The target is a multi-ubiquitin domain-containing protein from Actinomycetes, and the chain used here may be a single domain of it.

Target sequence: MTVAEQAHPHPENAPNRQKPHDVTIVVNNADVTLPKGKYTGLQIKQAAIDQGVKDIAPNFVLSVQHGNHYQVIGDADLIEIHQGLDFLAVTGDDNS

The binding site combines one face of a helix with the strands and loops beside it. A 69-residue helical minibinder is modelled against this surface.

Starting binder: NNLSESFLIKKKKKMIEKIKKVVKESGGKNKFLISYLEIAEKNPDLFSIEDLKDFYEYAQRVVKKLKAQ

Co-folded model of the target and the binder:
Amino acid sequence: MTVAEQAHPHPENAPNRQKPHDVTIVVNNADVTLPKGKYTGLQIKQAAIDQGVKDIAPNFVLSVQHGNHYQVIGDADLIEIHQGLDFLAVTGDDNS
Amino acid sequence: NNLSESFLIKKKKKMIEKIKKVVKESGGKNKFLISYLEIAEKNPDLFSIEDLKDFYEYAQRVVKKLKAQ
Repeated sequence: MTVAEQAHPHPENAPNRQKPHDVTIVVNNADVTLPKGKYTGLQIKQAAIDQGVKDIAPNFVLSVQHGNHYQVIGDADLIEIHQGLDFLAVTGDDNS
Repeated sequence: NNLSESFLIKKKKKMIEKIKKVVKESGGKNKFLISYLEIAEKNPDLFSIEDLKDFYEYAQRVVKKLKAQ
């Protein structure tokens, strides 16, 4: 078993007067950068779309990974984001 | 201290007005900013002052990037 736990250290060498804290989350295997804080599921999808993530739309079903499982996040559910959260947004329209 | 709730509500509304101005400057080109503003205006109690301040600063960066193309 390989131990590949080392997060890629990124030197944060830019002093911030107001200390805004952006975090990087993952949506559909693409990095999305947002300010630390609370967002609805719809907002997380919109941020991904606005930042150029492909294969995502506002009506997709968003889930966040919790260990070995993932939890569906409704469009109106607020979730606090942290560095490294991993989201998957997939179509809920299986019938067409 | 007894005024902290009223002061907090005022600060939130003031931050939301700042956010609204920045979102207008984006010309509607960033749907994430629009969505945040709509939720914050309708439900300011869902967000802390710190959340609103962090978002305001983020929104300013987005608009600055849009102006630079």

All structures and effects on binding described here are computed, and none is measured.

In the starting model, F32 on the binder's second helix lies against target L34, Y39, Q43, Q46 and A47, while binder Y36 also rests on target Y39. From the third helix, binder Y58 meets target P35 and Q51, and binder R61 reaches target D22. Each variant is made from, and compared with, the best design so far, called the baseline.

The first variant is K31Q + D51W. Binder K31, in helix 2, makes a backbone hydrogen bond to target D50, and binder D51, in helix 3, only grazes target G37 and K38. The pair comes out behind in the prediction and is dropped. The model cannot place this binder reliably, so there are no new contacts to interpret. A bulky tryptophan may fit poorly at the rim, or losing lysine's positive charge near target D50 may be costly, but the effects cannot be separated.

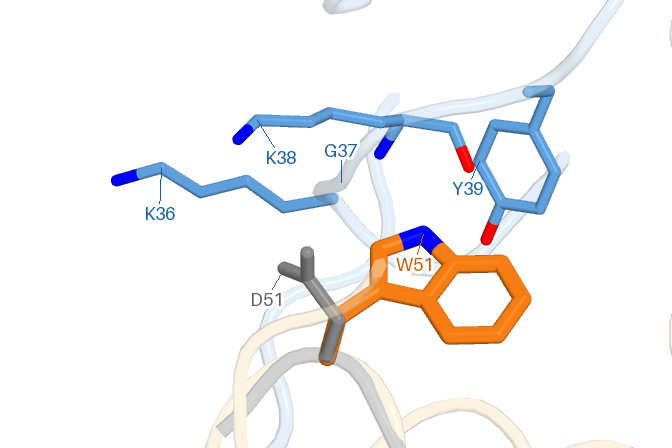
D51W, with the variant laid onto the baseline's pose, shows the old side chain in gray, the new one in orange and target K36, G37, K38 and Y39 in blue. Each close-up shows one of several predicted models, with close polar atoms joined by dashes; the discussion ignores those that don't recur across predictions.

N30Y alters the binder loop just before helix 2, where the asparagine rests against target D50. Predicted binding is about the same, and the baseline stays. Tyrosine leans on the same aspartate, which suggests that the position has room for a ring but gains nothing from the added surface.

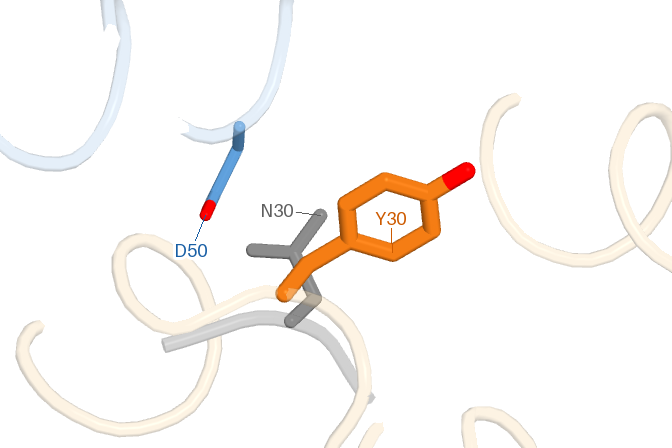
N30Y is shown beside target D50.

In S6L + I39N, binder S6 sits in helix 1 with no consistent target contact, while binder I39, in helix 2, lies against target Q43. This variant is predicted to bind worse and is set aside. It yields no dependable bound structure. Asparagine is a poor helix former and could unsettle helix 2, although the leucine in helix 1 may share the blame.

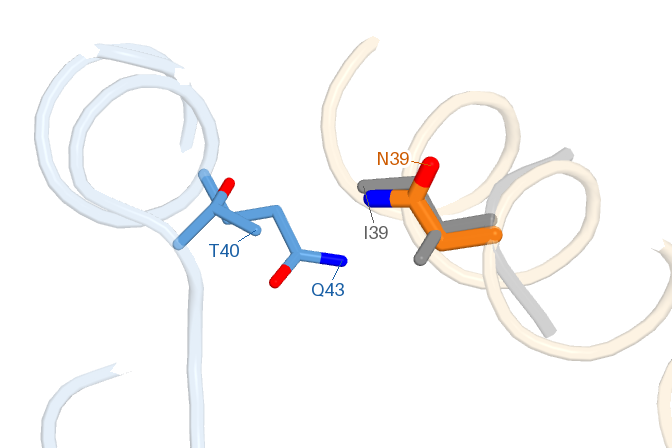
I39N is overlaid on the baseline's pose, near target T40 and Q43.

F32S replaces the binder ring that contacts target L34, Y39, Q43, Q46 and A47, at a residue whose backbone also hydrogen-bonds to target D50. The modelled interface deteriorates, so phenylalanine stays. With serine, the binder's placement is uncertain. The ring probably fills a hollow lined by nonpolar groups and the carbon stems of the glutamines, and a small polar side chain would leave that space empty.

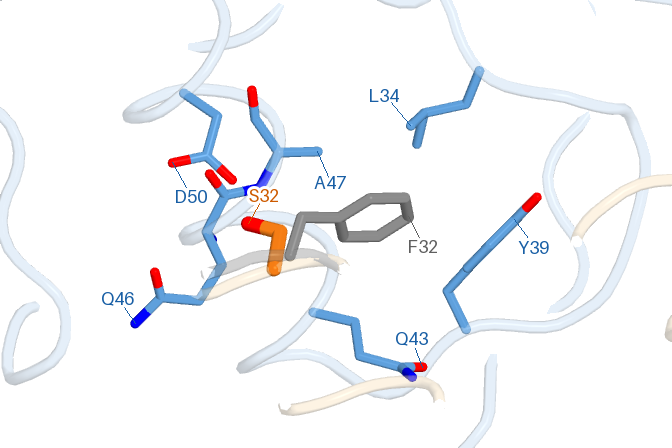
F32S is superimposed on the baseline's pose among target L34, Y39, Q43, Q46, A47 and D50.

Binder R61, in helix 3, forms a salt bridge with target D22, and R61N exchanges it for a short, neutral amide. The prediction puts this variant behind, and it is not kept. No trustworthy arrangement of the complex emerges. The likely cost is the salt bridge, since asparagine has neither the charge nor the reach of arginine.

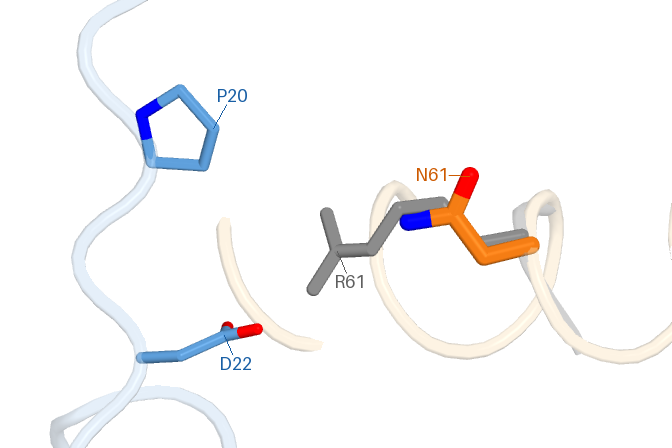
R61N, laid onto the baseline's pose, appears with target P20 and D22.

Y56K changes a helix 3 residue of the binder that has no regular contact with the target. The variant comes out roughly level in the prediction and is not adopted. Its position on the target is uncertain, however, so the tie deserves caution. A residue outside the interface might well tolerate such a swap, but the contacts do not explain the doubtful placement.

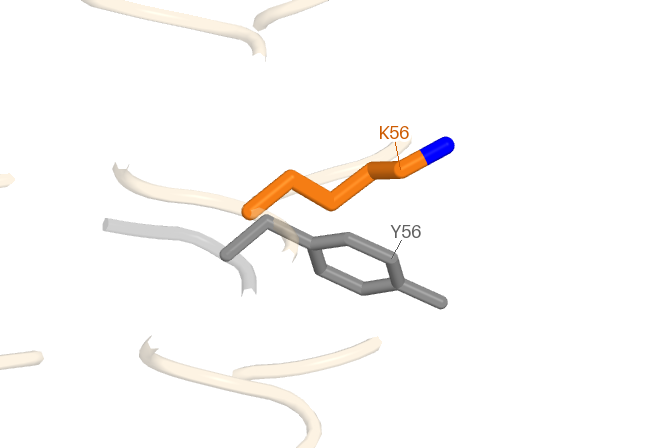
Y56K is shown with no target residue close enough to draw.

Next comes N30R + F55L. Binder N30 rests on target D50, and binder F55, in helix 3, brushes target P35 and Y39. Together the mutations worsen predicted binding, and both are discarded. The model does not settle on a bound geometry. Arginine beside an aspartate looks attractive on paper, but a salt bridge needs suitable geometry as well as opposite charges. Alternatively, the phenylalanine may support the binder's own helix packing, and neither mutation is tested alone.

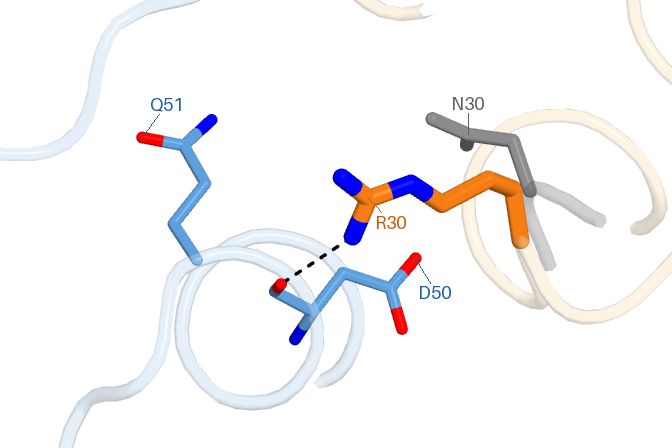
N30R is drawn near target D50 and Q51.

N30S puts a small hydroxyl side chain in place of the binder's loop asparagine, which lies against target D50. The variant comes out ahead in the prediction and becomes the baseline. S30 now hydrogen-bonds to target D50, while the backbone hydrogen bond from binder F32 to that aspartate disappears. A short hydroxyl donor seems to suit the carboxylate well enough to repay that loss. Since tyrosine also carries a hydroxyl and brings no gain, its position probably matters more than its mere presence.

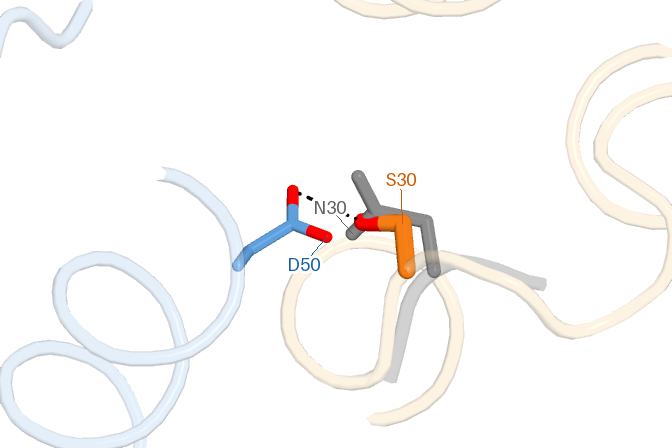
N30S appears next to target D50.

F32T returns to the binder phenylalanine, still nestled among target L34, Y39, Q43, Q46 and A47. This variant is predicted to bind far worse and is rejected. It cannot be positioned with any assurance. Threonine has a methyl group more than serine, but it presumably falls well short of covering the same surface as a ring, and its branching near the backbone is less favorable in a helix.

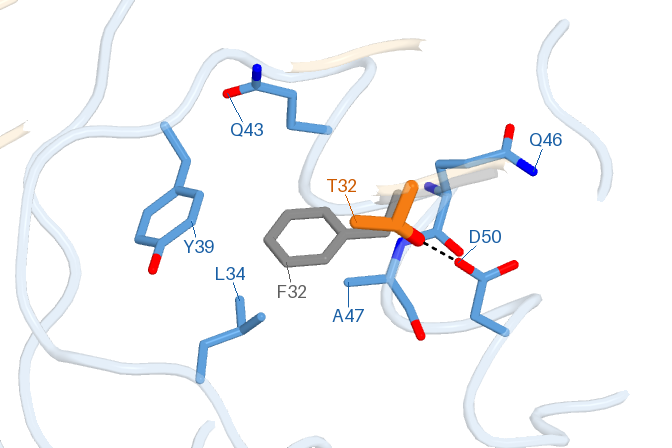
F32T is shown amid target L34, Y39, Q43, Q46, A47 and D50.

K31R + L46I makes two conservative swaps. In the current baseline, binder K31 leans on target Q46, and binder L46, in the loop between helices 2 and 3, lightly touches target K38 and L78. The modelled interface improves, and both mutations join N30S in the baseline. R31 still lies on target Q46, and I46 keeps the same glancing contacts, so the contacts do not explain the gain. Arginine's broad, flat end group or a stiffer loop with isoleucine could contribute, but neither mutation can be credited alone.

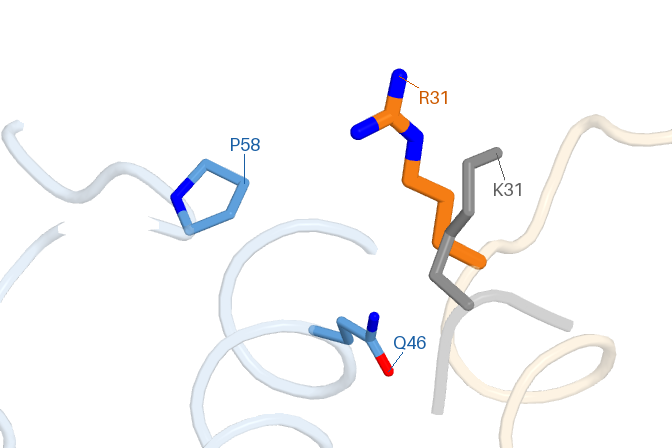
K31R is pictured with target Q46 and P58.

D45E lengthens an acidic side chain in the binder loop between helices 2 and 3, where the aspartate makes no lasting target contact. The prediction hardly moves, and D45 is retained. Glutamate finds no steady partner either, although a salt bridge appears elsewhere, between binder E50 and target K36. An extra ion pair need not help, perhaps because exposed charges are already well satisfied by water.

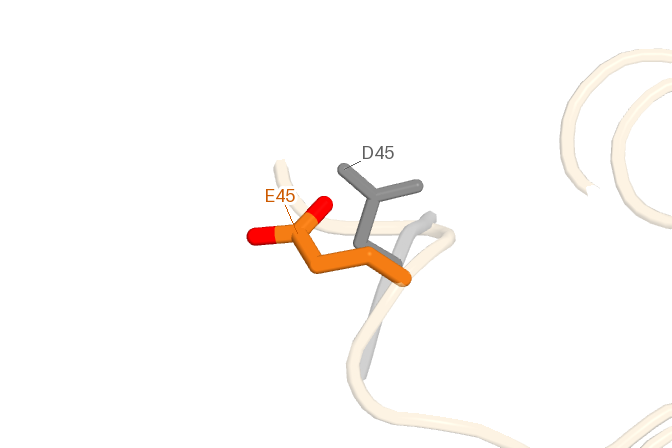
D45E is displayed without target residues, as none lies near enough.

I39T exchanges the binder's helix 2 isoleucine, which presses against target Q43, for a smaller branched residue with a hydroxyl. It comes out far ahead in the prediction and is carried into the baseline. T39 hydrogen-bonds to target Q43. One helical turn away, binder S35 gains backbone and side-chain hydrogen bonds to the same glutamine, and binder F47 now lies against target K38. Threonine plausibly gives the amide a polar partner while letting the helix sit closer. Polarity alone may not suffice, given the setback with asparagine here, though that variant also carries S6L.

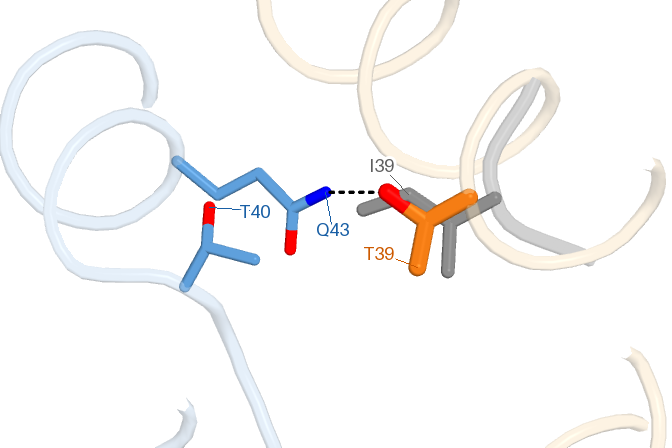
I39T is seen alongside target T40 and Q43.

F32S + E50V combines a change to the binder ring lying on target L34, Y39, Q43, Q46 and A47 with one at binder E50, a helix 3 residue without a stable target contact. The modelled interface deteriorates sharply, and the baseline stands. The bound arrangement is too uncertain to read. Loss of the ring is the likeliest cause, because F32S alone is also unfavorable in the starting design, although a contribution from valine cannot be excluded.

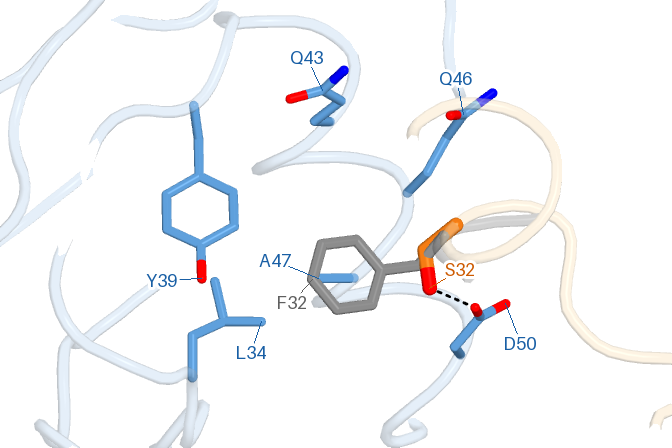
F32S is shown surrounded by target L34, Y39, Q43, Q46, A47 and D50.

E50I changes only that helix 3 glutamate, which has no persistent partner on the target. The variant is predicted to bind about as well as the baseline and is not taken forward. Isoleucine just grazes target H21, probably burying too little surface to matter. This tolerance of a branched, nonpolar residue supports the view that F32S drives the preceding result.

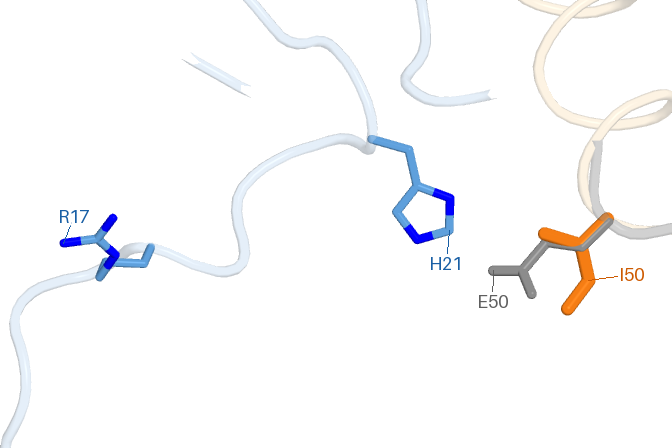
E50I is drawn with target R17 and H21.

E57Q removes the charge from another binder residue in helix 3 that lacks a steady target contact. There is no appreciable change in predicted binding, so E57 remains. The glutamine skims target K19, and binder D54 comes to rest on target P35. These peripheral contacts apparently add little.

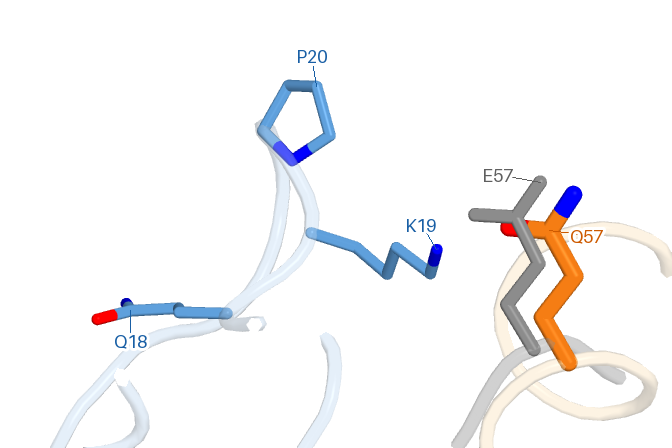
E57Q appears near target Q18, K19 and P20.

Y58T acts on the binder's helix 3 tyrosine, which lies against target L34 and P35 and hydrogen-bonds to target Q51. The variant falls far behind in the prediction and is dropped. The model offers no reliable picture of its complex. Tyrosine probably does two jobs, covering a nonpolar patch with its ring and holding a hydroxyl out to the glutamine. Threonine keeps a hydroxyl but is likely too short for either job.

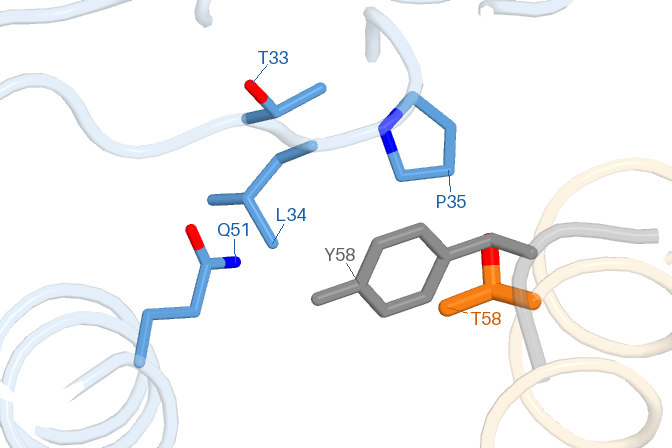
Y58T is pictured among target T33, L34, P35 and Q51.

F47E introduces an acid in the binder loop before helix 3, where the phenylalanine leans on target K38. The prediction is essentially a draw, and F47 stays. Glutamate lies against target G37 and K38 and hydrogen-bonds to the backbone of the latter. Elsewhere, binder D51 forms a salt bridge with target K36, binder F55 meets target Y39 and binder R61 meets target K19, while binder Y58 loses contact with target L34. The gains and losses may cancel, and this loop position does not appear to need a ring.

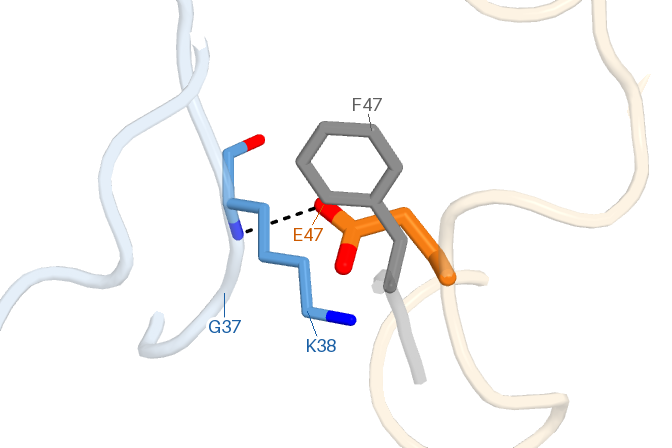
F47E is shown beside target G37 and K38.

D54Y places an aromatic ring in the binder's helix 3, where the aspartate only brushes target H21 and P35. The modelled interface is about as good as before, leaving the baseline unchanged. Tyrosine lies against target H21, P35 and K36, and binder D51 gains a salt bridge with target K38. The added contacts do not account for the flat result, though they may be too exposed to solvent to contribute much.

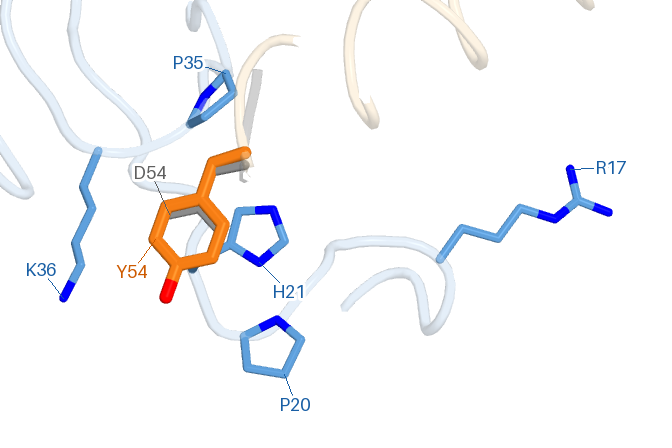
D54Y is drawn with target R17, P20, H21, P35 and K36.

The best design overall carries N30S + K31R + I39T + L46I. It is predicted to bind far better than the starting binder, and its interface is modelled with confidence.

Final binder: NNLSESFLIKKKKKMIEKIKKVVKESGGKSRFLISYLETAEKNPDIFSIEDLKDFYEYAQRVVKKLKAQ

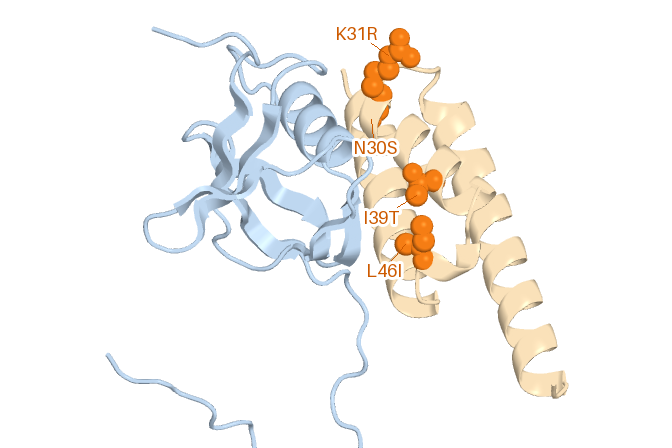
The whole final complex shows the target in pale blue and the binder in pale orange, with side chains that differ from the start as orange spheres.

Against this target, the predictions favor aromatic anchors flanked by well-placed polar groups. Binder F32 covers the patch formed by target L34, Y39, Q43, Q46 and A47, and binder Y58 spans target L34 and P35 while hydrogen-bonding to target Q51. Short hydroxyl side chains suit the polar face of the target helix: binder S30 bonds to target D50, binder T39 to target Q43, and binder S35 to target Q43 and Q46. A long, positive side chain at binder position 61 supplies the salt bridge to target D22.

In supporting roles, binder R31 rests on target Q46, and binder I46 contacts target L78 and makes a backbone hydrogen bond to target K38 in the final model, though these residues are favored only as a pair. Binder Y36 lies on target Y39 but, like binder S35, is never varied. Binder position 47, beside target K38, accepts either phenylalanine or glutamate.

The predictions argue against small polar residues at binder positions 32 and 58, and against a short, neutral one at 61. They show little reward for extra bulk at binder positions 30 and 54, or for the peripheral changes at 45, 50 and 57. They favor keeping the anchors and the salt bridge intact while giving target Q43 and D50 compact hydrogen-bonding partners.